# Substitutions in a nanobody designed against a tRNA-modifying enzyme

The target is S-adenosylmethionine:tRNA-ribosyltransferase-isomerase from Rhodanobacteraceae.

Target sequence: MIRRADPPRQIPVFMVQLPDDELSDTIRACVLQMLGARGTGTTIDIHDAARSVALRIGCDWRDLMRPLRTVATTMIEAGILDATQGEAAVDIRHARGPVRLRLREAAPAWPD

Starting nanobody (VHH), numbered sequentially along the chain: EVQLVESGGGLVQAGGSLRLSCVASGIDIGEEGVAWYRQPPGNERDWVATIYLRDVVYADSVKGRFTVSRDNAKNTLYLQMNSLEPEDTATYYCWDYKSRIWGQGTLVTVSS

In silico complex, binder last:
Amino acid sequence: MIRRADPPRQIPVFMVQLPDDELSDTIRACVLQMLGARGTGTTIDIHDAARSVALRIGCDWRDLMRPLRTVATTMIEAGILDATQGEAAVDIRHARGPVRLRLREAAPAWPD
Amino acid sequence: EVQLVESGGGLVQAGGSLRLSCVASGIDIGEEGVAWYRQPPGNERDWVATIYLRDVVYADSVKGRFTVSRDNAKNTLYLQMNSLEPEDTATYYCWDYKSRIWGQGTLVTVSS
């Protein structure tokens, strides 16, 4: 991406002209909405999340993989999400290939 | 120490409204991922809604009828419940994702 003289900043990771904060907010909202629709016991594929965001903002989903992994990492650190490959927990920032995300289950289910 | 205290439950007729509160201490409710769950009599605890930063996601069964909000100055999360149905009868809990702490719950009974 060529830096332009008139705009005050360059969006660092993709062709769509969104501020980083707005892109992060959009990714977070889409991920939460997809997980809410599936319930807390199910997972979504990270590539399906990227495709959903890409449809919303009109870009190539492959360009969203790095920012998606960054946002997902912050949500995992906040305790909102779990990430896995198969049954193994993964560091989403370094994993290659398909990763599944879910809302962290409230476990144990019996607070009484 | 993290504590969450729910209140505002009671008996209400179908079609009615009720507002629940969850007062937090030991955390900043504005920075945390927090959820509302409910446990119908004799059933498992079901996810109702999650709030994280400015995003809220709802279970399909409550979407359009329930609204989550918070008052950061009072460190309090709210659940506004409208158009209540007998199926909404449950003990309602708030839950902090990061600390994994539950509140004690508040009972909502919706009569026919």

Every structure and binding outcome here is a computed prediction, with nothing measured by experiment.

## 1. p.Arg54Asn/p.Arg100Tyr

The mutant p.Arg54Asn/p.Arg100Tyr leaves predicted affinity about unchanged, so the starting design remains the reference, the best design so far. In the binder's CDR2, Arg54 forms a salt bridge with target Asp25, whereas Asn54 finds no lasting partner. In CDR3, Arg100 sits near the similarly charged target Arg104, and Tyr100 replaces that pairing with packing and a hydrogen bond. New contacts also appear elsewhere, including a hydrogen bond from binder Tyr37 to the backbone of target Ala106. These gains may offset the lost salt bridge.

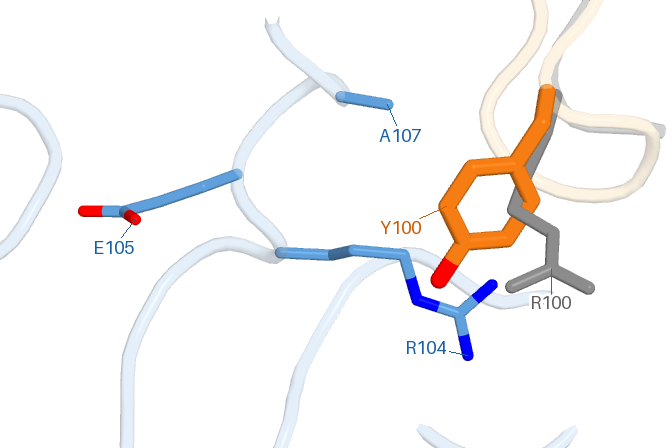
The p.Arg100Tyr substitution near target Arg104, Glu105 and Ala107, with the old side chain gray, the new one orange and target residues blue. These views use one predicted model apiece and draw its polar contacts as dashes; the text counts only contacts that most of the models share.

## 2. p.Gly33Pro/p.Tyr97Trp

Together, p.Gly33Pro/p.Tyr97Trp are predicted to weaken binding greatly, and neither is kept. In the reference, CDR1 Gly33 grazes target Ile80, while CDR3 Tyr97 rests against target loop residues Gly79 and Ile80. The mutant cannot be placed reliably on the target. Proline restricts the backbone and tryptophan needs more room, so either could disturb the fit around Ile80.

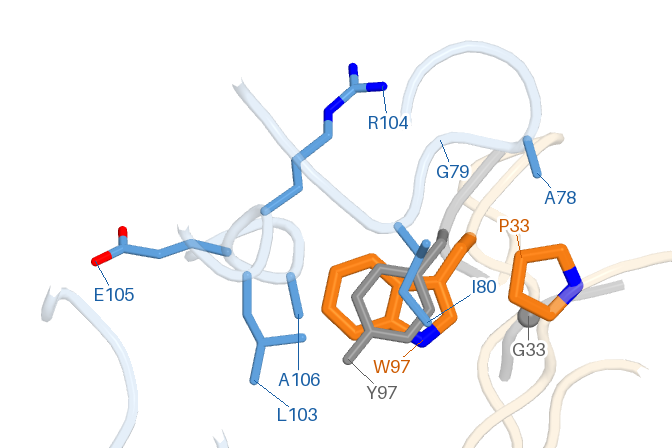
The p.Gly33Pro/p.Tyr97Trp substitutions with target Ala78 to Ile80 and Leu103 to Ala106.

## 3. p.Glu31Ile/p.Ser99Asn

Predicted affinity is higher with p.Glu31Ile/p.Ser99Asn, and this mutant becomes the reference. The binder loses a negative charge in CDR1 and exchanges a small hydroxyl side chain for an amide in CDR3. Neither position touches the target consistently, before or after, so their contacts do not explain the gain. An effect on loop shape or overall charge is possible, but cannot be assigned to either substitution alone.

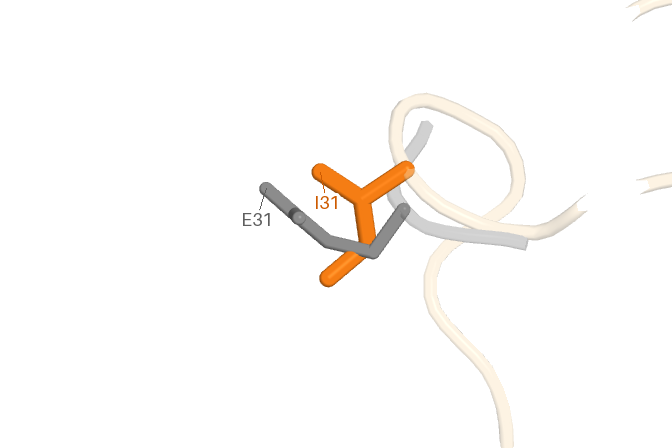
The p.Glu31Ile substitution, with no target residue near enough to be drawn.

## 4. p.Tyr97Phe

With p.Tyr97Phe, predicted affinity is much lower, and the reference stands. Binder Tyr97 lies against target Gly79 and Ile80, but the phenylalanine mutant yields no dependable model of the complex. Because the ring is retained and only the hydroxyl is removed, aromatic character alone appears insufficient here. A polar tip may suit the backbone groups of the neighboring target loops, although the contacts do not establish its role.

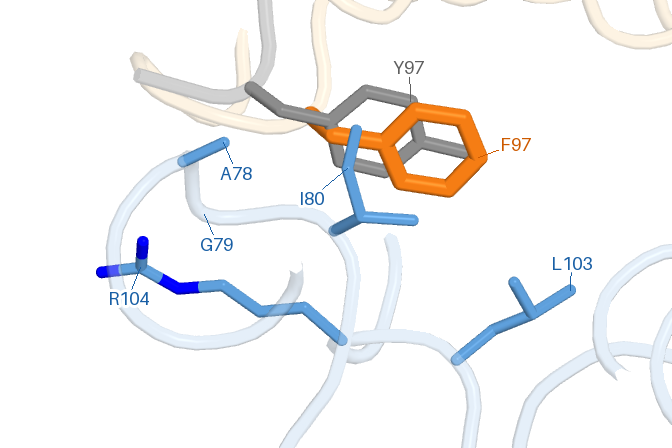
The p.Tyr97Phe substitution beside target Gly79, Ile80 and Arg104.

## 5. p.Leu53Gly/p.Tyr58Glu

The CDR2 pair p.Leu53Gly/p.Tyr58Glu is predicted to weaken binding sharply and is dropped. Binder Leu53 ordinarily leans on target Arg28, and binder Tyr58 just brushes target Gly36. No convincing bound arrangement emerges for the mutant. Glycine removes a nonpolar side chain and loosens the backbone, while glutamate puts a charge where a ring was, and either could contribute.

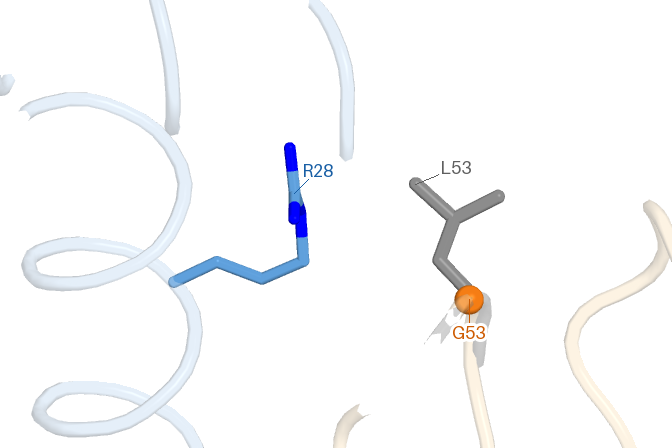
The p.Leu53Gly substitution next to target Arg28.

## 6. p.Gly33Glu

On its own, p.Gly33Glu gives far lower predicted affinity, so glycine stays. Binder Gly33 makes only glancing contact with target Ile80, and with glutamate there the binder's placement becomes uncertain. A long, charged side chain plausibly fits poorly beside a hydrophobic isoleucine. A need for glycine's small size or backbone freedom would also fit mutant 2, which carries proline here.

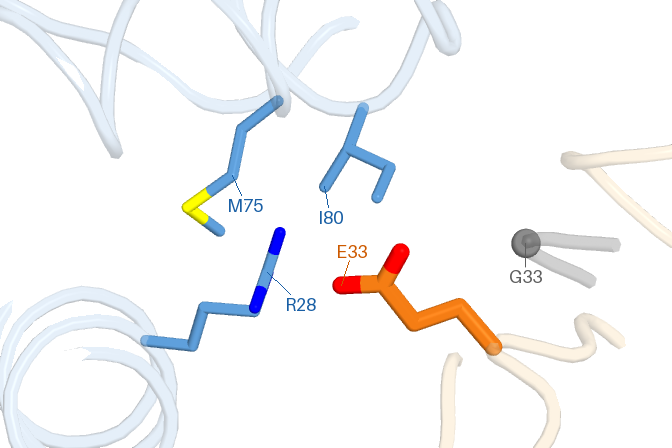
The p.Gly33Glu substitution with target Arg28, Met75 and Ile80.

## 7. p.Val57Ser/p.Tyr97Arg

Combining p.Val57Ser/p.Tyr97Arg is predicted to weaken binding severely, leaving the reference in place. The binder's CDR2 Val57 contacts Leu32 and Gly36 on a target helix, and its Tyr97 covers target Gly79 and Ile80. The mutant's complex is too uncertain to read contacts from. Both substitutions bring more polar side chains to largely nonpolar surfaces, a likely mismatch, though their separate costs are unknown.

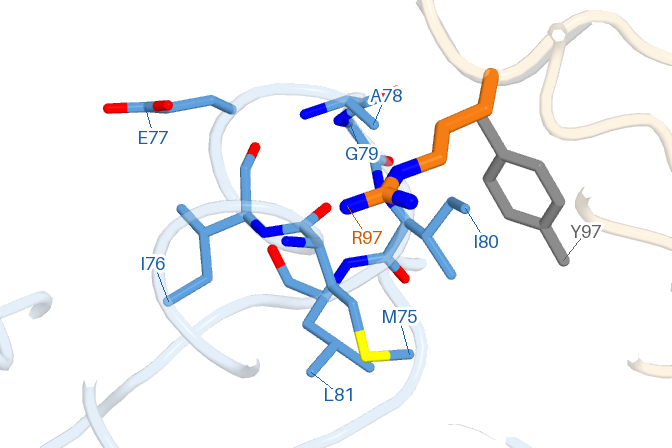
The p.Tyr97Arg substitution, laid onto the reference pose, with target Met75 to Leu81.

## 8. p.Leu53Gly/p.Arg54Gly

Predicted affinity is much lower for p.Leu53Gly/p.Arg54Gly, which is set aside. These substitutions strip CDR2 of the leucine that meets target Arg28 and the arginine that pairs with target Asp25, and no reliable binding position remains. Adjacent glycines may also make the loop too flexible. Mutant 5 shares p.Leu53Gly, which casts suspicion on that substitution without isolating it.

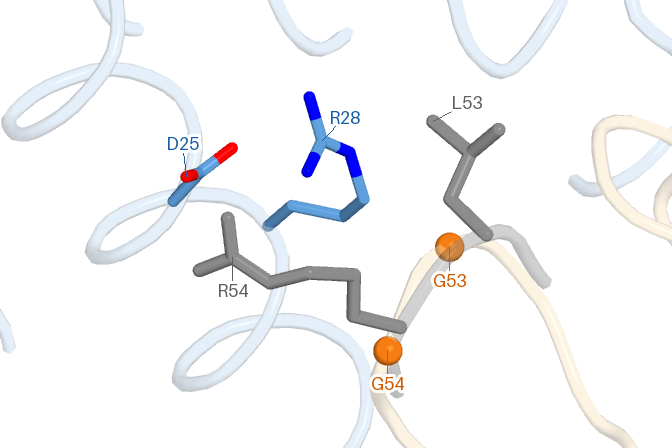
The p.Leu53Gly/p.Arg54Gly substitutions near target Asp25 and Arg28.

## 9. p.Tyr97Gln

The substitution p.Tyr97Gln is predicted to weaken binding greatly and is not retained. Like tyrosine, binder Gln97 touches target Gly79 and Ile80, and it adds hydrogen bonds to the backbone of target Gly79 and Arg104. Elsewhere, binder Tyr37 gains a hydrogen bond to the backbone of target Ala106, while binder Arg100 loses its packing against Arg104.

Extra hydrogen bonds need not help, since polar groups give up water to form them. Read alongside mutant 4, this suggests that the site favors tyrosine's combination of a broad ring and a polar tip.

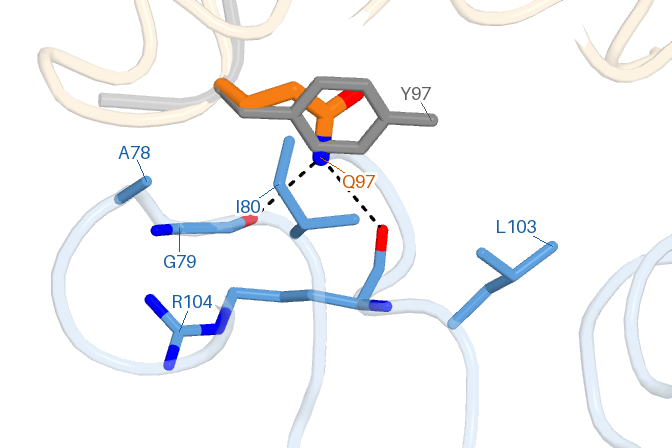
The p.Tyr97Gln substitution among target Gly79, Ile80 and Arg104.

## 10. p.Trp95Met

For p.Trp95Met, predicted affinity is far lower, and the reference keeps tryptophan. CDR3 Trp95 lies across target loop residues Ala106 and Ala107, whereas methionine hardly reaches Ala106. The whole binder shifts: its Tyr37, Trp47 and Leu53 lose their packing against target Ala106, Thr40 and Arg28, respectively. Binder Trp47 and Thr50 now meet target Gln33 and Leu32, and binder Asp55 approaches the negative charge of target Asp25. The rigid indole ring probably helps seat the binder in a way that flexible methionine cannot.

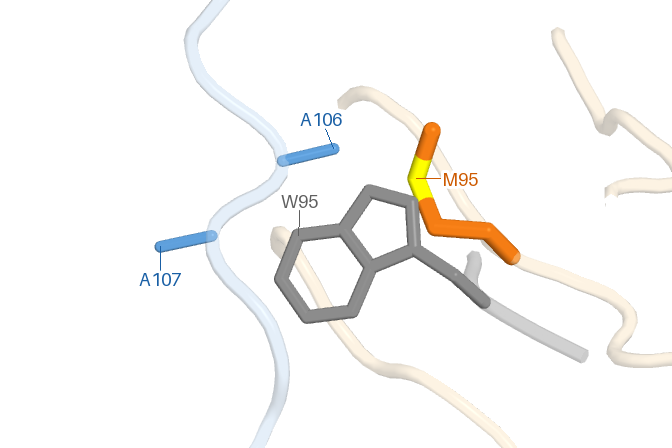
The p.Trp95Met substitution beside target Ala106 and Ala107.

## 11. p.Asp55Glu

The CDR2 substitution p.Asp55Glu is predicted to weaken binding, so it is discarded. Binder Asp55 forms a salt bridge with target Arg28 and touches target Ala29. Glutamate keeps the Ala29 contact but loses the bridge and lies near target Asp25. With opposite charges about a turn apart on this helix, one extra methylene seems enough to trade attraction for repulsion.

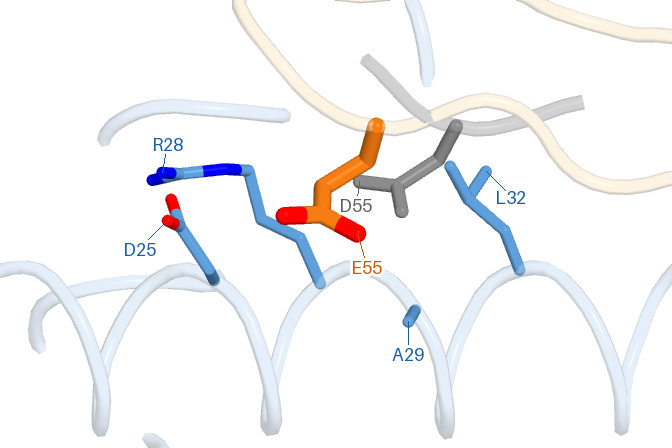
The p.Asp55Glu substitution with target Asp25, Arg28, Ala29 and Leu32.

## 12. p.Tyr52Phe

Predicted affinity is lower with p.Tyr52Phe, and the reference is unchanged. Either ring at this CDR2 position nestles among target Arg28, Met75, Ala78 and Ile80. The mutant even gains a hydrogen bond from framework Trp102 to the backbone of target Pro108. The tyrosine hydroxyl therefore appears useful, but the contacts do not show why.

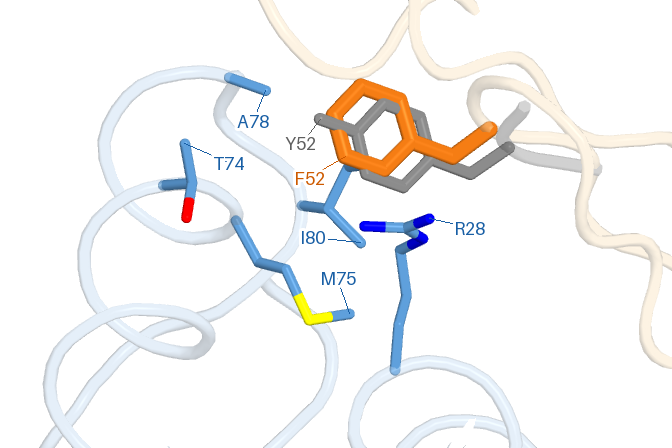
The p.Tyr52Phe substitution among target Arg28, Met75, Ala78 and Ile80.

## 13. p.Arg54Ser/p.Val57Met

The mutant p.Arg54Ser/p.Val57Met has much lower predicted affinity and goes no further. Binder position 54 gives up its packing and salt bridge with target Asp25, and serine hydrogen-bonds to target Arg28 instead. At binder position 57, methionine keeps target Leu32 and reaches Leu103, but loses Gly36. The missing charge pair, a poorer fit along the helix, or both could account for the drop.

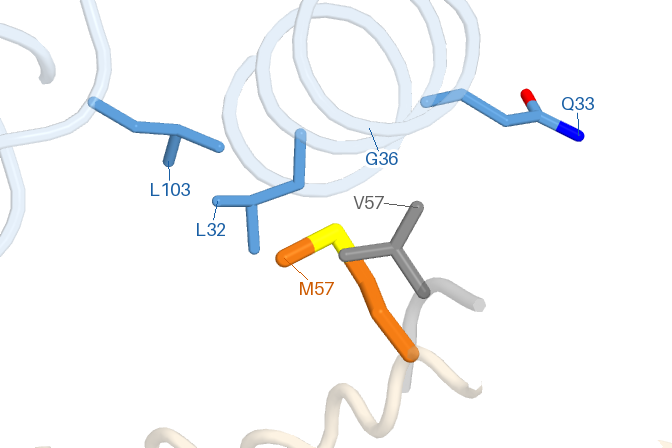
The p.Val57Met substitution near target Leu32, Gln33, Gly36 and Leu103.

## 14. p.Arg54Glu/p.Asp55Ile

Introducing p.Arg54Glu/p.Asp55Ile is predicted to weaken binding, and the reference holds. CDR2 loses its salt bridges to target Asp25 and Arg28. Binder Glu54 has no stable contact, while Ile55 lies against target Ala29 and Gln33. Farther away, binder Tyr93 picks up target Trp110, but binder Tyr37 and Trp95 lose target Ala106 and Ala107, respectively. The new packing apparently does not make up for these losses.

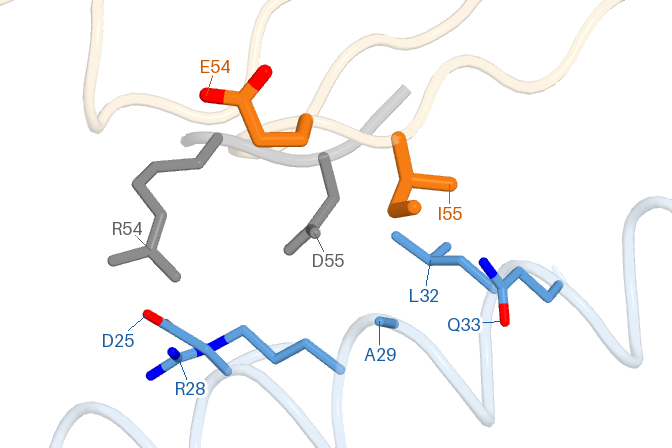
The p.Arg54Glu/p.Asp55Ile substitutions with target Asp25, Arg28, Ala29 and Gln33.

## 15. p.Glu32Ala/p.Arg54Lys

The pair p.Glu32Ala/p.Arg54Lys is predicted to strengthen binding, and both substitutions enter the reference. Binder Lys54 preserves the packing and salt bridge that arginine makes with target Asp25. Binder position 32, in CDR1, has no persistent target contact as either glutamate or alanine. Lysine may fit the site better, or removing another CDR1 negative charge may help, but the unchanged contacts do not settle the cause.

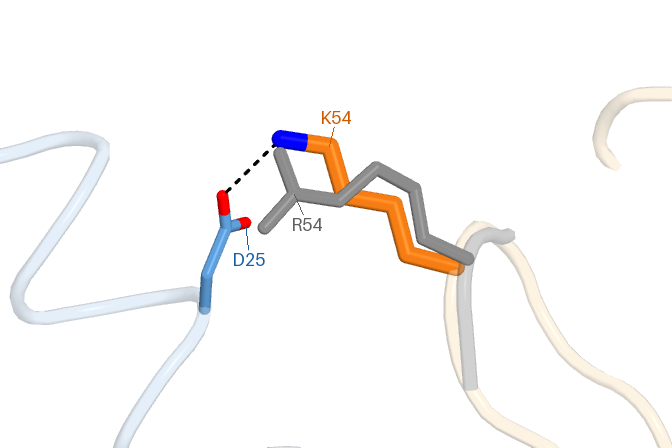
The p.Arg54Lys substitution next to target Asp25.

## 16. p.Val57Ile

With p.Val57Ile, predicted affinity is higher, making this mutant the reference. Binder Ile57 keeps valine's contacts with target Leu32 and Gly36 and extends to Leu103 on a target strand, although binder Tyr52 loses contact with target Met75. Isoleucine adds a carbon while retaining valine's branching near the backbone. It probably fills this hydrophobic patch more completely, reaching Leu103 without giving up Gly36 as methionine does in mutant 13.

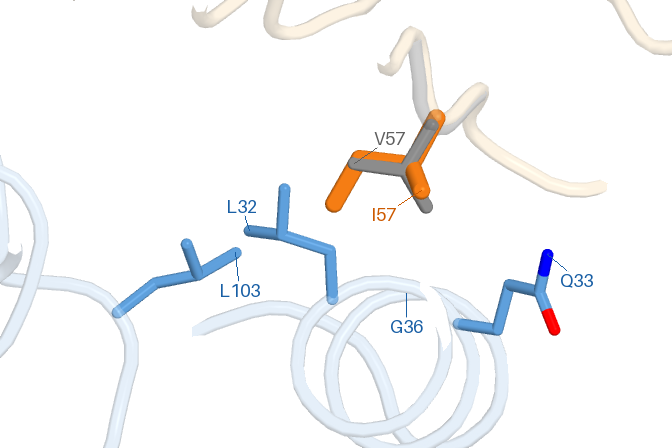
The p.Val57Ile substitution near target Leu32, Gln33, Gly36 and Leu103.

## 17. p.Tyr52Ser/p.Tyr97Arg

Predicted affinity is far lower for p.Tyr52Ser/p.Tyr97Arg, so both tyrosines stay. In the reference, Tyr52 contacts target Arg28, Ala78 and Ile80, while Tyr97 contacts target Gly79, Ile80 and Arg104, with a backbone hydrogen bond to Arg104. The mutant has no trustworthy placement. Removing the rings around Ile80 likely dismantles a central packing site, consistent with the losses from single substitutions at each position.

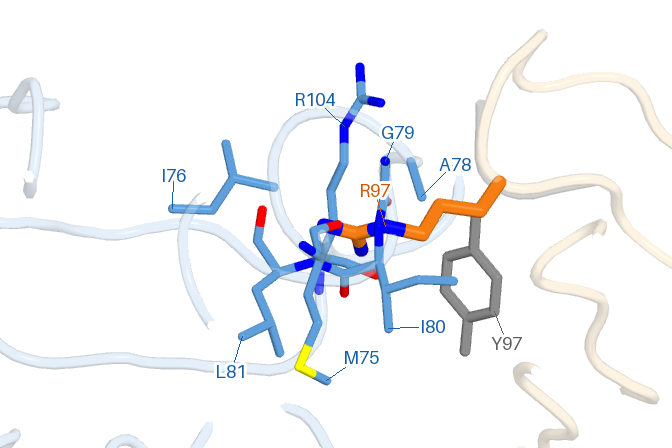
The p.Tyr97Arg substitution, laid onto the reference pose, near target Ala78, Gly79, Ile80 and Arg104.

## The resulting design and what the target favors

The best design is mutant 16, which carries p.Glu31Ile/p.Glu32Ala/p.Arg54Lys/p.Val57Ile/p.Ser99Asn. Its predicted affinity is much higher than that of the starting nanobody, and its interface is modelled with confidence.

Final sequence: EVQLVESGGGLVQAGGSLRLSCVASGIDIGIAGVAWYRQPPGNERDWVATIYLKDVIYADSVKGRFTVSRDNAKNTLYLQMNSLEPEDTATYYCWDYKNRIWGQGTLVTVSS

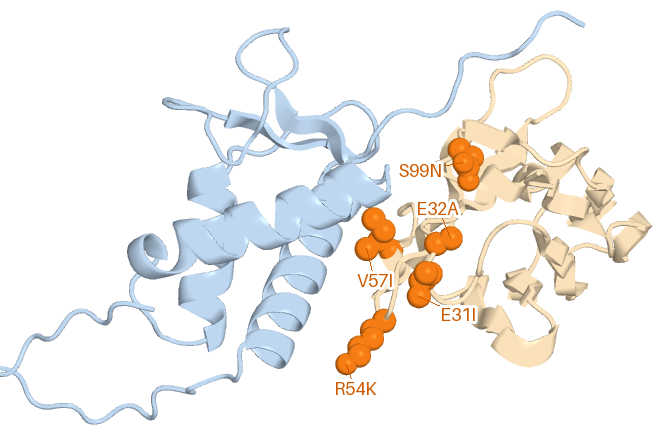
The final complex, with the target pale blue, the binder pale orange and side chains that differ from the start as orange spheres.

Along the target helix bearing Asp25 and Arg28, the predictions favor a CDR2 with complementary charges of suitable length: Lys54 for Asp25 and the short Asp55 for Arg28. Nonpolar side chains flank them, with binder Leu53 against Arg28 and the branched Ile57 spanning target Leu32, Gly36 and Leu103.

Around target Ile80, they favor tyrosines at binder positions 52 and 97, hydroxyls included, and glycine at 33. Target Ala106 and Ala107 suit the broad ring of binder Trp95. Framework Tyr37 and Trp102 also meet Ala106, and framework Trp47 meets target Thr40, though these positions are untested. Away from direct contact, binder Ile31, Ala32 and Asn99 accompany predicted gains, but their individual roles remain unresolved.

The predictions disfavor shrinking these tyrosine and tryptophan side chains at binder positions 52, 95 and 97, crowding position 33, lengthening Asp55, and combinations that strip CDR2 of its packing or salt bridges. Even conservative exchanges such as tyrosine to phenylalanine are predicted to cost affinity against this target.